Changing an antibody Fv against a four helix bundle protein

The target is a four helix bundle protein from the Bacteroidota/Chlorobiota group.

Target sequence: MSSYKDLDIYQISLSLFLKTHPFTLKLPKHELYELGNQLRRSSDSVNTNIVEGYGRRSYKNDFIKFLVYSEASCLETISHLEKIKVLYPYLSQESEDLLNNYNLLGGKIHSFKEYVRSKWRC

Starting Fv, numbered sequentially along each chain rather than by an antibody scheme: VH: QVQLQQSGPRLVRPSQTLSLTCAISGDSISSSSADWSWIRQSPSRGLEWLGRTHYYRSWNNEYAVSVKSRITVNPDTSRNQFTLQLNSVTPEDTALYYCARLKFFEGGDYFDYWGQGTLVTVSS VL: QSALTQPASVSGSPGQSITISCTGTSSDIFDANLVTWYQQHPDKAPKVLLYYVDKRASGVSSRFSGSKSGNTASLTISGLQAEDQADYHCSSRADIPTIVFGGGTKLTVL

In silico complex, binder last:
């Protein structure tokens, strides 16, 4: 593995951010700086924590720590999408689709974190 | 050693529901490191992924657009198995049906274990 | 119906190299970085050869290699052998949660 770009969790989290960002612009105007902002920040954090963890990969415990942060940001993103799904029925299907994608990503981040814990060589 | 054992009827009449079961041994259906999928194969369409169920904090399902209105995949944690239900079948649903595990590996994912396959014929 | 296009058939003689292509129709349907290749012998379930374009699954011969260029991923089989006669399928994700397969390629070893 020669770059963080070789990680599927990097590619998936980037792709999901690029879908989540314009999705937030479909929210009512008052949400732009409220739920919309929170969702944009948490979805971006899923990706950037993977990148930072990879940059620290010489220190196994640091790599794991940032993968934990990434997984937590994934859960936060799911929580925001659950609220949007209930609050804004016109977005409920797209919220559900994104939520399911972040659940898949969360499982993949968790699996990679456990691989790092058991087999990563510094 | 993971094994996937399929069961279910091999002949289904048009307009009925196709129902198949996949029993898992050597892994848990609740594993967060894998998806549990149904895939079918026919001469005219080749391999076609139909849908999956996956547990991560809650159960999540995703279905192929082509069958989304007719399909349900249900996990059964007490029996460590999952089912396919495909409603309102037509002869175009005739295919060899597989269940498969999509395992999350370091650097990617792929289907590493498959059931034995069930050839389902939809015919009057 | 398939978002991934493969040639219907390819052929080669023992010892030669052959290449099978897998081309996506659009970037929002095909992620070339997530391409997986499966080999399927008659009456058997598919078996993974390569994932993530070029990474070999455990136990897969180094005669199987992968690459990509633009919207096309390629499987190359070098030193072709009679047992390589099979169907070959590529897969990728259409959108993140959905998985698509190419139409399949029948390889004949002459």
């Amino acid at each position: 593995m020669s770059s963080y770009k070789d990680l599927d969790i990097y590619q998936i989290s980037l792709s999901l951010f690029l879908k989540t960002h314009p999705f937030t612009l479909k929210l009512p105007k008052h949400e732009l700086y409220e739920l919309g902002n929170q969702l944009r920040r948490s979805s971006d954090s899923v990706n950037t924590n993977i990148v930072e963890g990879y940059g620290r990969r010489s220190y196994k415990n640091d790599f794991i720590k940032f993968l934990v942060y990434s997984e937590a940001s994934c859960l936060e993103t799911i929580s925001h999408l659950e609220k949007i799904k209930v609050l804004y029925p016109y977005l409920s299907q797209e919220s559900e689709d994104l939520l399911n994608n972040y659940n898949l990503l969360g499982g993949k981040i968790h699996s990679f974190k456990e691989y790092v814990r058991s087999k990563w060589r510094c | 050693q993971v094994q996937l054992q399929q069961s279910g009827p091999r002949l289904v009449r048009p307009s009925q529901t196709l129902s198949l079961t996949c029993a898992i041994s050597g892994d848990s259906i609740s594993s967060s490191s894998a998806d549990w999928s149904w895939i079918r194969q026919s001469p005219s369409r080749g391999l076609e992924w139909l849908g999956r169920t996956h547990y991560y904090r809650s159960w999540n399902n995703e279905y192929a657009v082509s069958v989304k209105s007719r399909i349900t995949v249900n996990p059964d944690t007490s029996r460590n198995q999952f089912t396919l239900q495909l409603n309102s079948v037509t002869p175009e649903d005739t295919a060899l049906y597989y269940c498969a595990r999509l395992k999350f590996f370091e650097g990617g994912d792929y289907f590493d274990y498959w059931g034995q396959g069930t050839l389902v014929t939809v015919s009057s | 119906q398939s978002a991934l296009t493969q040639p219907a058939s390819v052929s080669g003689s023992p010892g030669q190299s052959i290449t099978i292509s897998c081309t996506g129709t659009s970037s929002d349907i095909f992620d070339a970085n997530l391409v997986t290749w499966y080999q399927q012998h008659p009456d058997k379930a598919p078996k993974v050869l390569l994932y993530y374009v070029d990474k070999r699954a455990s136990g897969v011969s180094s005669r199987f290699s992968g690459s990509k260029s633009g919207n096309t991923a390629s499987l190359t089989i070098s030193g072709l052998q009679a047992e390589d006669q099979a169907d070959y399928h590529c897969s990728s994700r259409a959108d993140i949660p959905t998985i698509v397969f190419g139409g399949g390629t029948k390889l004949t070893v002459l």

All structures and binding outcomes described here are computed predictions, and none has been measured.

1. Problem: With the starting design as parent, what do heavy S32K and heavy D109E do? Solution: They bring a large predicted loss. In the parent, heavy Ser32 grazes target Gly107 and His110, and heavy Asp109 forms a salt bridge with target Lys108. Both replacements are longer and might crowd the interface, but the variant cannot be placed reliably, and neither change can be singled out.

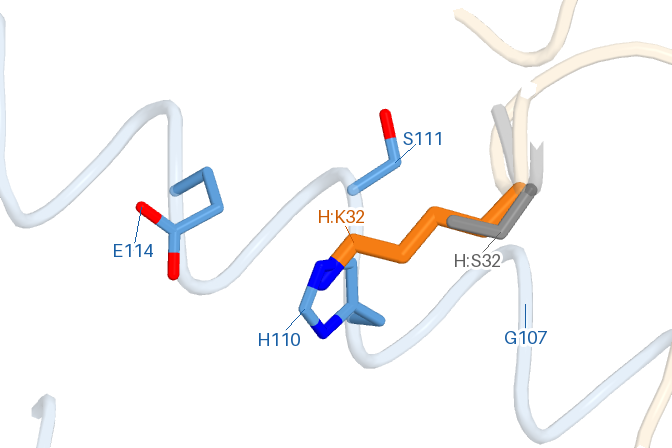
Heavy S32K laid onto the parent's pose near target Gly107, His110 and Glu114, with the old side chain gray, the new one orange and target residues blue. The close-ups each come from a single predicted structure, whose polar contacts are dashed; the text counts only contacts that most of the models share.

2. Problem: How does a variant with heavy S58R, heavy E106D and light P97T fare? Solution: It ranks far better and becomes the parent. Heavy Ser58 only brushes target Asn103, whereas Arg58 reaches target Glu96 for a salt bridge and Asn100 for a hydrogen bond, despite the target's nearby Lys85. Light Thr97 keeps proline's contact with target Asn101, adds a hydrogen bond to it and meets target Leu104. Heavy Asp106 rests against target Tyr115, just like the glutamate. The new polar contacts plausibly outweigh a lost salt bridge between light Asp95 and target Lys19, though the credit cannot be divided.

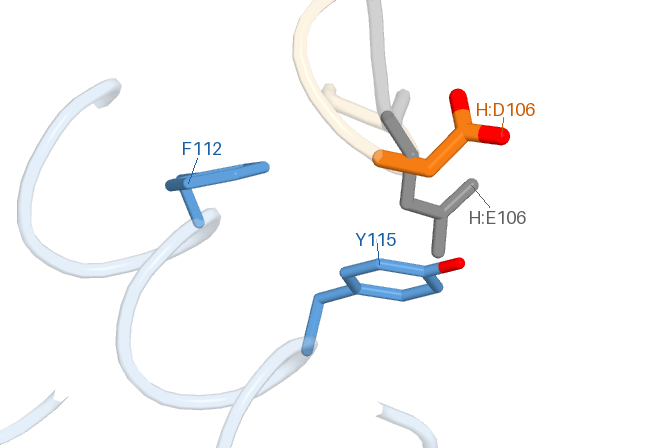
Heavy E106D beside target Phe112 and Tyr115.

3. Problem: What if two tyrosines turn aliphatic, through heavy Y56L and light Y52I? Solution: The variant is expected to be a much weaker binder. Heavy Tyr56 hydrogen-bonds to target Glu71 and lies across target Leu75, Asn103, Gly106 and Gly107, while light Tyr52 bonds to the backbone of target Asp6. No dependable pose emerges for the variant. Helical glycines leave a flat surface, which may suit a tyrosine ring better than a branched leucine.

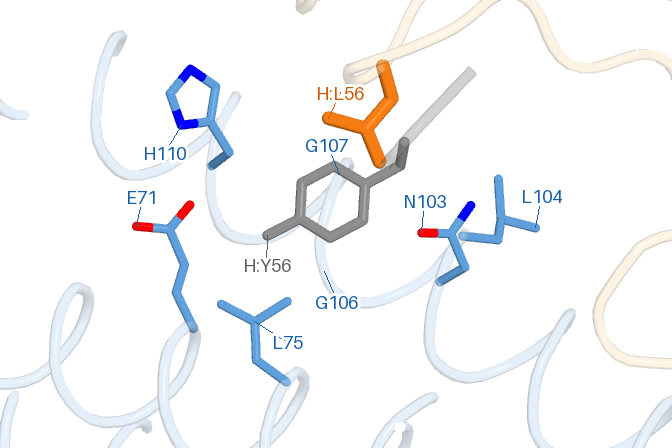
Heavy Y56L among target Glu71, Leu75, Asn103, Gly106 and Gly107.

4. Problem: What follows from heavy Y56R with light A32Y and light R93I? Solution: The predicted loss is large. Besides giving up the heavy Tyr56 contacts, the variant removes light Arg93, which pairs with target Asp8 and leans on target Ile12. Light Ala32 has no lasting contact to lose. The modelled pose is too uncertain to show what the new side chains do.

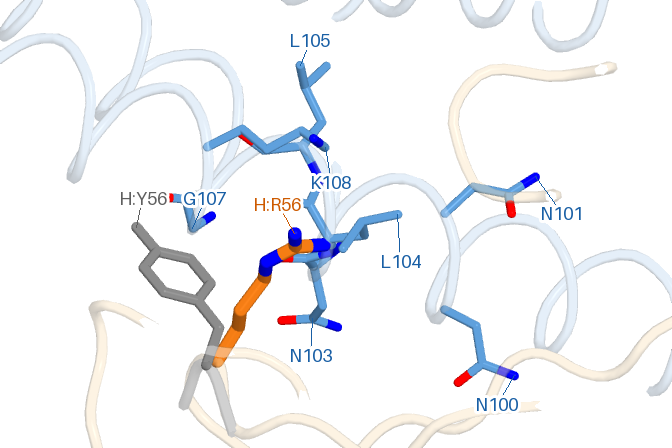
Heavy Y56R laid onto the parent's pose near target Asn103, Leu104 and Gly107.

5. Problem: What does light R93T do alone? Solution: It ranks far worse. The short, neutral threonine keeps neither the salt bridge to target Asp8 nor the contact with target Ile12. Because this is the only change, it suggests that a long, positive side chain matters at this CDR-L3 position.

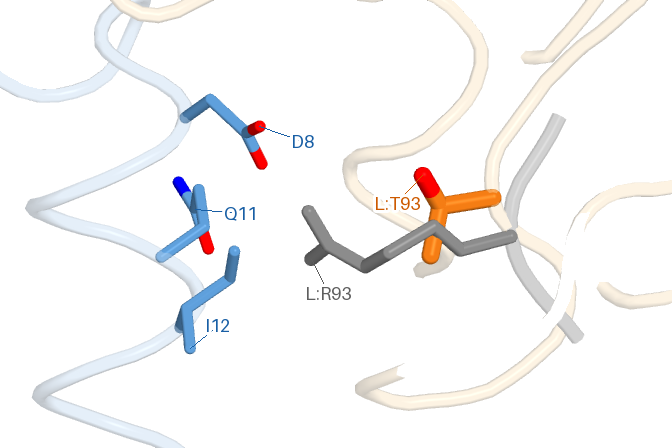
Light R93T with target Asp8, Gln11 and Ile12.

6. Problem: How do heavy Y56H and light N33D compare with the parent? Solution: This variant is expected to be a weaker binder. It adopts a different pose, with heavy His56 against target Tyr33, away from the glycine patch. Light Asn33 skims target Gln11 in the parent, whereas Asp33 pairs with target Lys26 and sits near the like-charged target Glu94. Either change could drive the move.

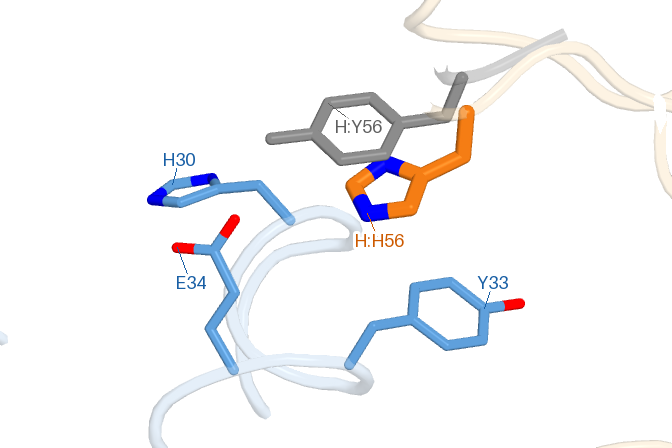
Heavy Y56H near target His30, Tyr33 and Glu34, with the parent laid onto the variant's pose.

7. Problem: What is the effect of heavy H54I in CDR-H2? Solution: A large predicted loss results. Heavy His54 hydrogen-bonds to the backbone of target Asn103 and sits against target Leu104. Isoleucine's side chain cannot form that bond and hardly reaches the leucine. The salt bridge from heavy Arg58 to target Glu96 also disappears, so the histidine may help position the whole loop.

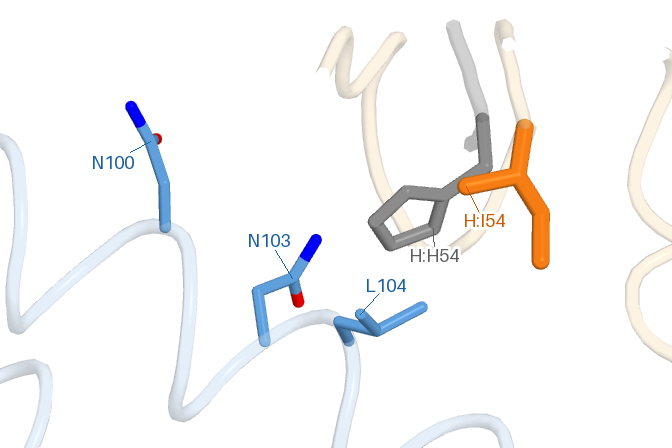
Heavy H54I beside target Asn100, Asn103 and Leu104.

8. Problem: Where does a variant with heavy S32Q, heavy Y56G and light I96Q rank? Solution: It ranks far worse and has no trustworthy pose. Glycine removes the entire side chain of heavy Tyr56, and glutamine puts a polar group where light Ile96 meets target Ser15, Leu16 and Lys19. Heavy Ser32 has only glancing contacts. Lost packing is a reasonable guess, but the three effects cannot be separated.

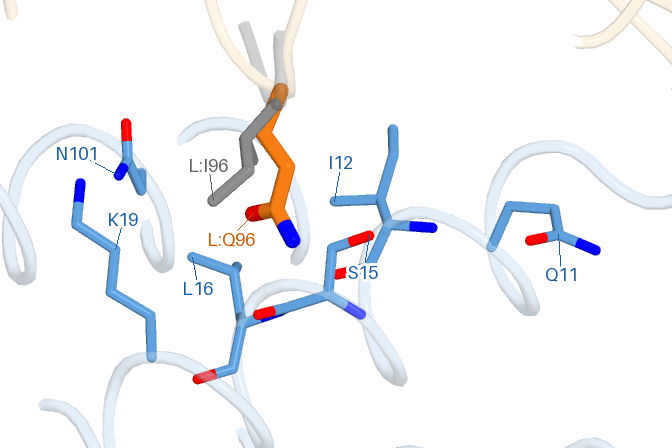
Light I96Q laid onto the parent's pose near target Ser15, Leu16 and Lys19.

9. Problem: What happens with light I29L and light R93Y? Solution: Binding is predicted to weaken. Light Ile29 rests on target Ser15, which Leu29 only grazes. Light Tyr93 gains a hydrogen bond to target Lys108 but gives up arginine's salt bridge to target Asp8. As with threonine, losing that charge pair is a likely cost.

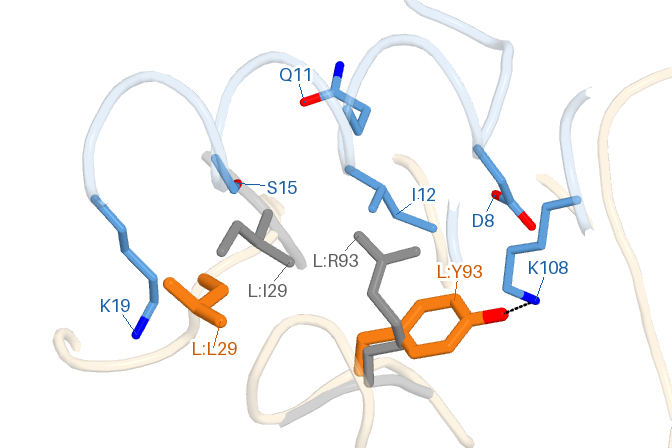
Light R93Y and I29L with target Asp8, Ile12, Ser15 and Lys108.

10. Problem: What comes of heavy S33R, D35G and R58I together? Solution: The variant ranks worse. Heavy Arg33 reaches target Glu114, where serine only brushes target Ser111, and heavy Gly35 loses a faint contact with target Leu104. Heavy Ile58 makes no stable contact, forfeiting arginine's bonds to target Glu96 and Asn100. That polar patch probably offers little to a hydrophobic side chain, though the other changes may contribute.

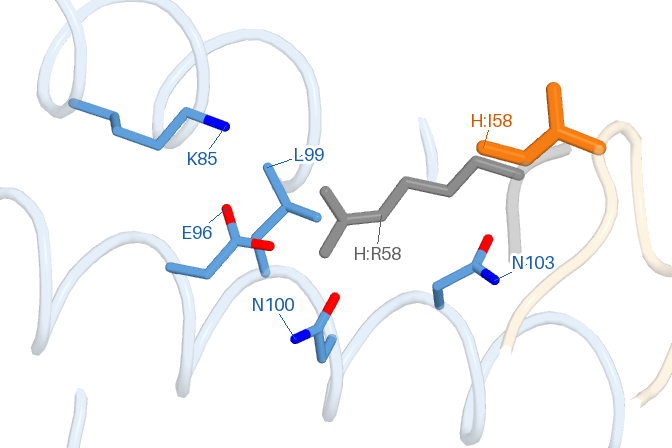
Heavy R58I near target Lys85, Glu96 and Asn100.

11. Problem: How does the pairing of heavy Y56R and heavy R58K fare? Solution: It is expected to be a far weaker binder. Lysine preserves the charge that heavy Arg58 presents to target Glu96, and Arg56 could in principle pair with target Glu71, yet no reliable pose is found. A complementary charge may be a poor substitute for tyrosine's flat ring.

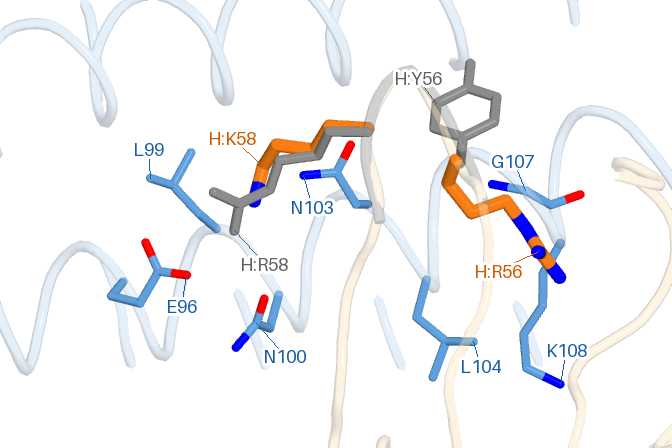
Heavy Y56R and R58K laid onto the parent's pose near target Glu96, Asn100, Asn103 and Gly107.

12. Problem: What does light Y52H do in CDR-L2? Solution: The ranking is essentially unchanged, and the parent stays. Light Tyr52 contacts target Asp6 and bonds to its backbone, while histidine scarcely reaches it. Either this contact is worth little, or a new backbone hydrogen bond between heavy Ser32 and target Ser111 compensates.

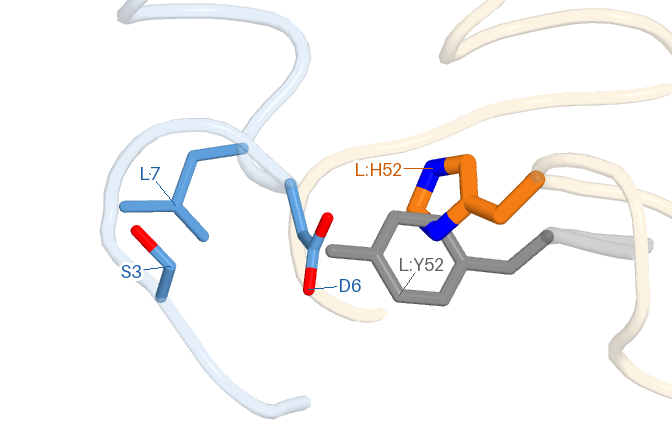
Light Y52H with target Ser3, Asp6 and Leu7.

13. Problem: What is the effect of heavy R57S alone? Solution: It gives a predicted gain and becomes the parent. Heavy Arg57 lies against target Leu75 without forming a salt bridge, whereas serine hydrogen-bonds to target Asn103, and neighbouring heavy Tyr56 picks up target Ile78. A small polar residue seems to fit this helix face better, even though some contacts elsewhere lapse, including the hydrogen bond from light Thr97 to target Asn101.

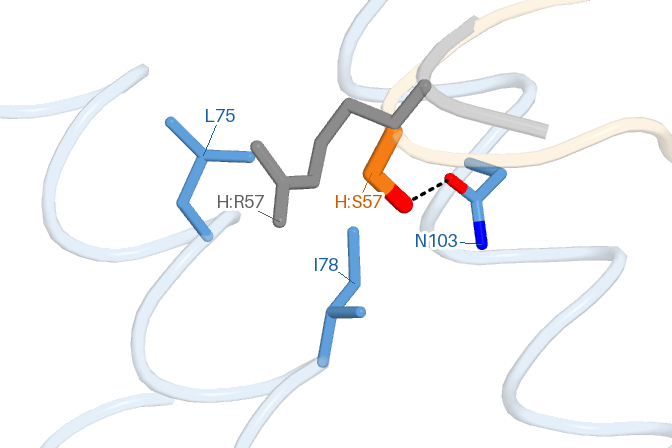
Heavy R57S beside target Leu75, Ile78 and Asn103.

14. Problem: What follows from heavy N60S with light D54S? Solution: The variant ranks better, and both changes are carried forward. Heavy Ser60 keeps asparagine's hydrogen bond to target Asn103 and adds contact with target Asn100, while the backbone of heavy Arg58 now also bonds to that same Asn103. The smaller residue may let the loop settle closer. Light position 54 has no lasting target contact before or after, but an indirect effect cannot be excluded.

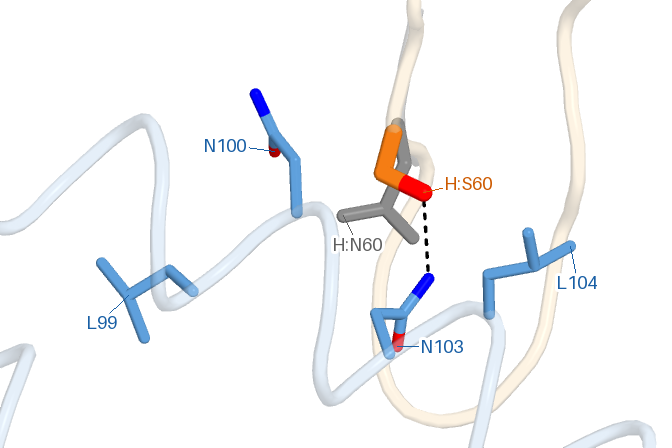
Heavy N60S among target Leu99, Asn100, Asn103 and Leu104.

15. Problem: What do heavy Y56I, heavy G107P and light R93Y do together? Solution: They produce a large predicted loss. Heavy Ile56 still touches target Asn103 and Gly107 but loses Glu71, Leu75 and Gly106. Light Tyr93 again trades the salt bridge with target Asp8 for a hydrogen bond to target Lys108. Heavy Pro107 loses glycine's slight contacts and may constrain CDR-H3, so all three could contribute.

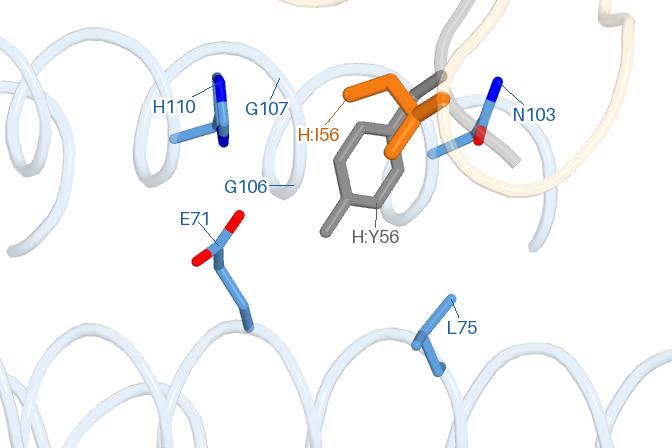
Heavy Y56I with target Glu71, Leu75, Asn103 and Gly107.

16. Problem: What if an arginine moves, through light N33R and light R93S? Solution: The variant ranks worse. Light Arg33 bonds to the backbone of target Lys5, where asparagine only skims target Asp6, but light Ser93 makes no stable contact. The new bond apparently does not replace the salt bridge to target Asp8.

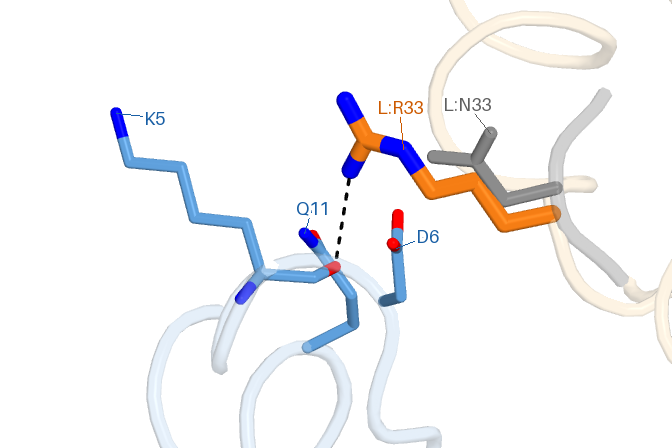
Light N33R near target Lys5, Asp6 and Gln11.

17. Problem: How does a variant with heavy S57N, F104E and G107Y compare? Solution: It is expected to be a much weaker binder. Heavy Asn57 touches target Leu75 and keeps the backbone bond to target Asn103, but loses serine's side-chain bond. Heavy Phe104 covers target Leu104, Gly107, Lys108 and Ser111. Glutamate there pairs with the lysine, but leaves the leucine and glycine and approaches the like-charged target Asp8. Heavy Tyr107 adds contacts with target Asp6 and Leu7. Lost aromatic packing and charge repulsion may outweigh these additions, although no change is tested alone.

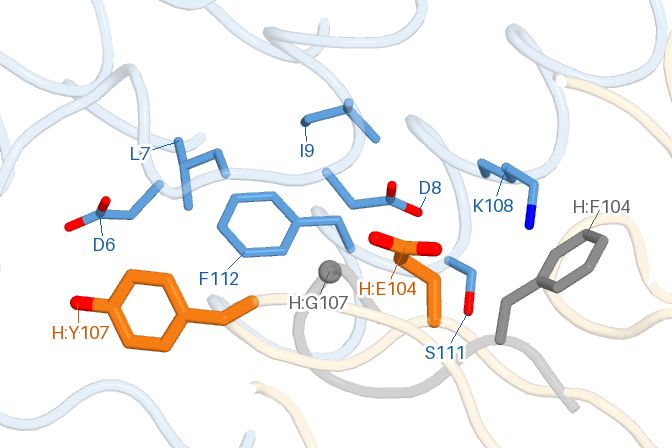
Heavy F104E and G107Y with target Asp6, Leu7, Asp8, Lys108 and Ser111.

The best design is variant 14, which carries heavy R57S, S58R, N60S and E106D with light D54S and P97T. It ranks far better than the start, and its interface is predicted with confidence.

Final sequence: VH: QVQLQQSGPRLVRPSQTLSLTCAISGDSISSSSADWSWIRQSPSRGLEWLGRTHYYSRWSNEYAVSVKSRITVNPDTSRNQFTLQLNSVTPEDTALYYCARLKFFDGGDYFDYWGQGTLVTVSS VL: QSALTQPASVSGSPGQSITISCTGTSSDIFDANLVTWYQQHPDKAPKVLLYYVSKRASGVSSRFSGSKSGNTASLTISGLQAEDQADYHCSSRADITTIVFGGGTKLTVL

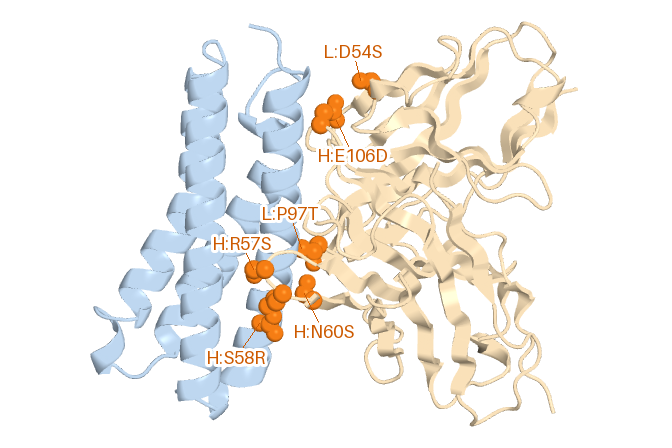
The final complex, with the target pale blue, the binder pale orange and side chains that differ from the start as orange spheres.

What does this target want from a binder? The predictions favor aromatic rings over the surface around target Gly107: tyrosine at heavy 56, which also bonds to target Glu71, and probably phenylalanine at heavy 104. Every variant replacing either ranks worse, although each carries other changes too. Along target Asn100 to Leu104, the predictions favor a hydrogen-bonding CDR-H2, with histidine at heavy 54, small serines at heavy 57 and 60, and an arginine at heavy 58 that reaches target Glu82 and Glu96.

On the light chain, they favor Arg93 opposite target Asp8, next to the pairing of heavy Asp109 with target Lys108. The best design also sets light Ile96 against target Ser15 and Leu16 and light Thr97 against target Asn101 and Leu104, while light 52 accepts tyrosine or histidine. The changes to avoid are those that strip the heavy-chain rings, put isoleucine in place of the polar contacts of CDR-H2, or remove the positive charge at light 93.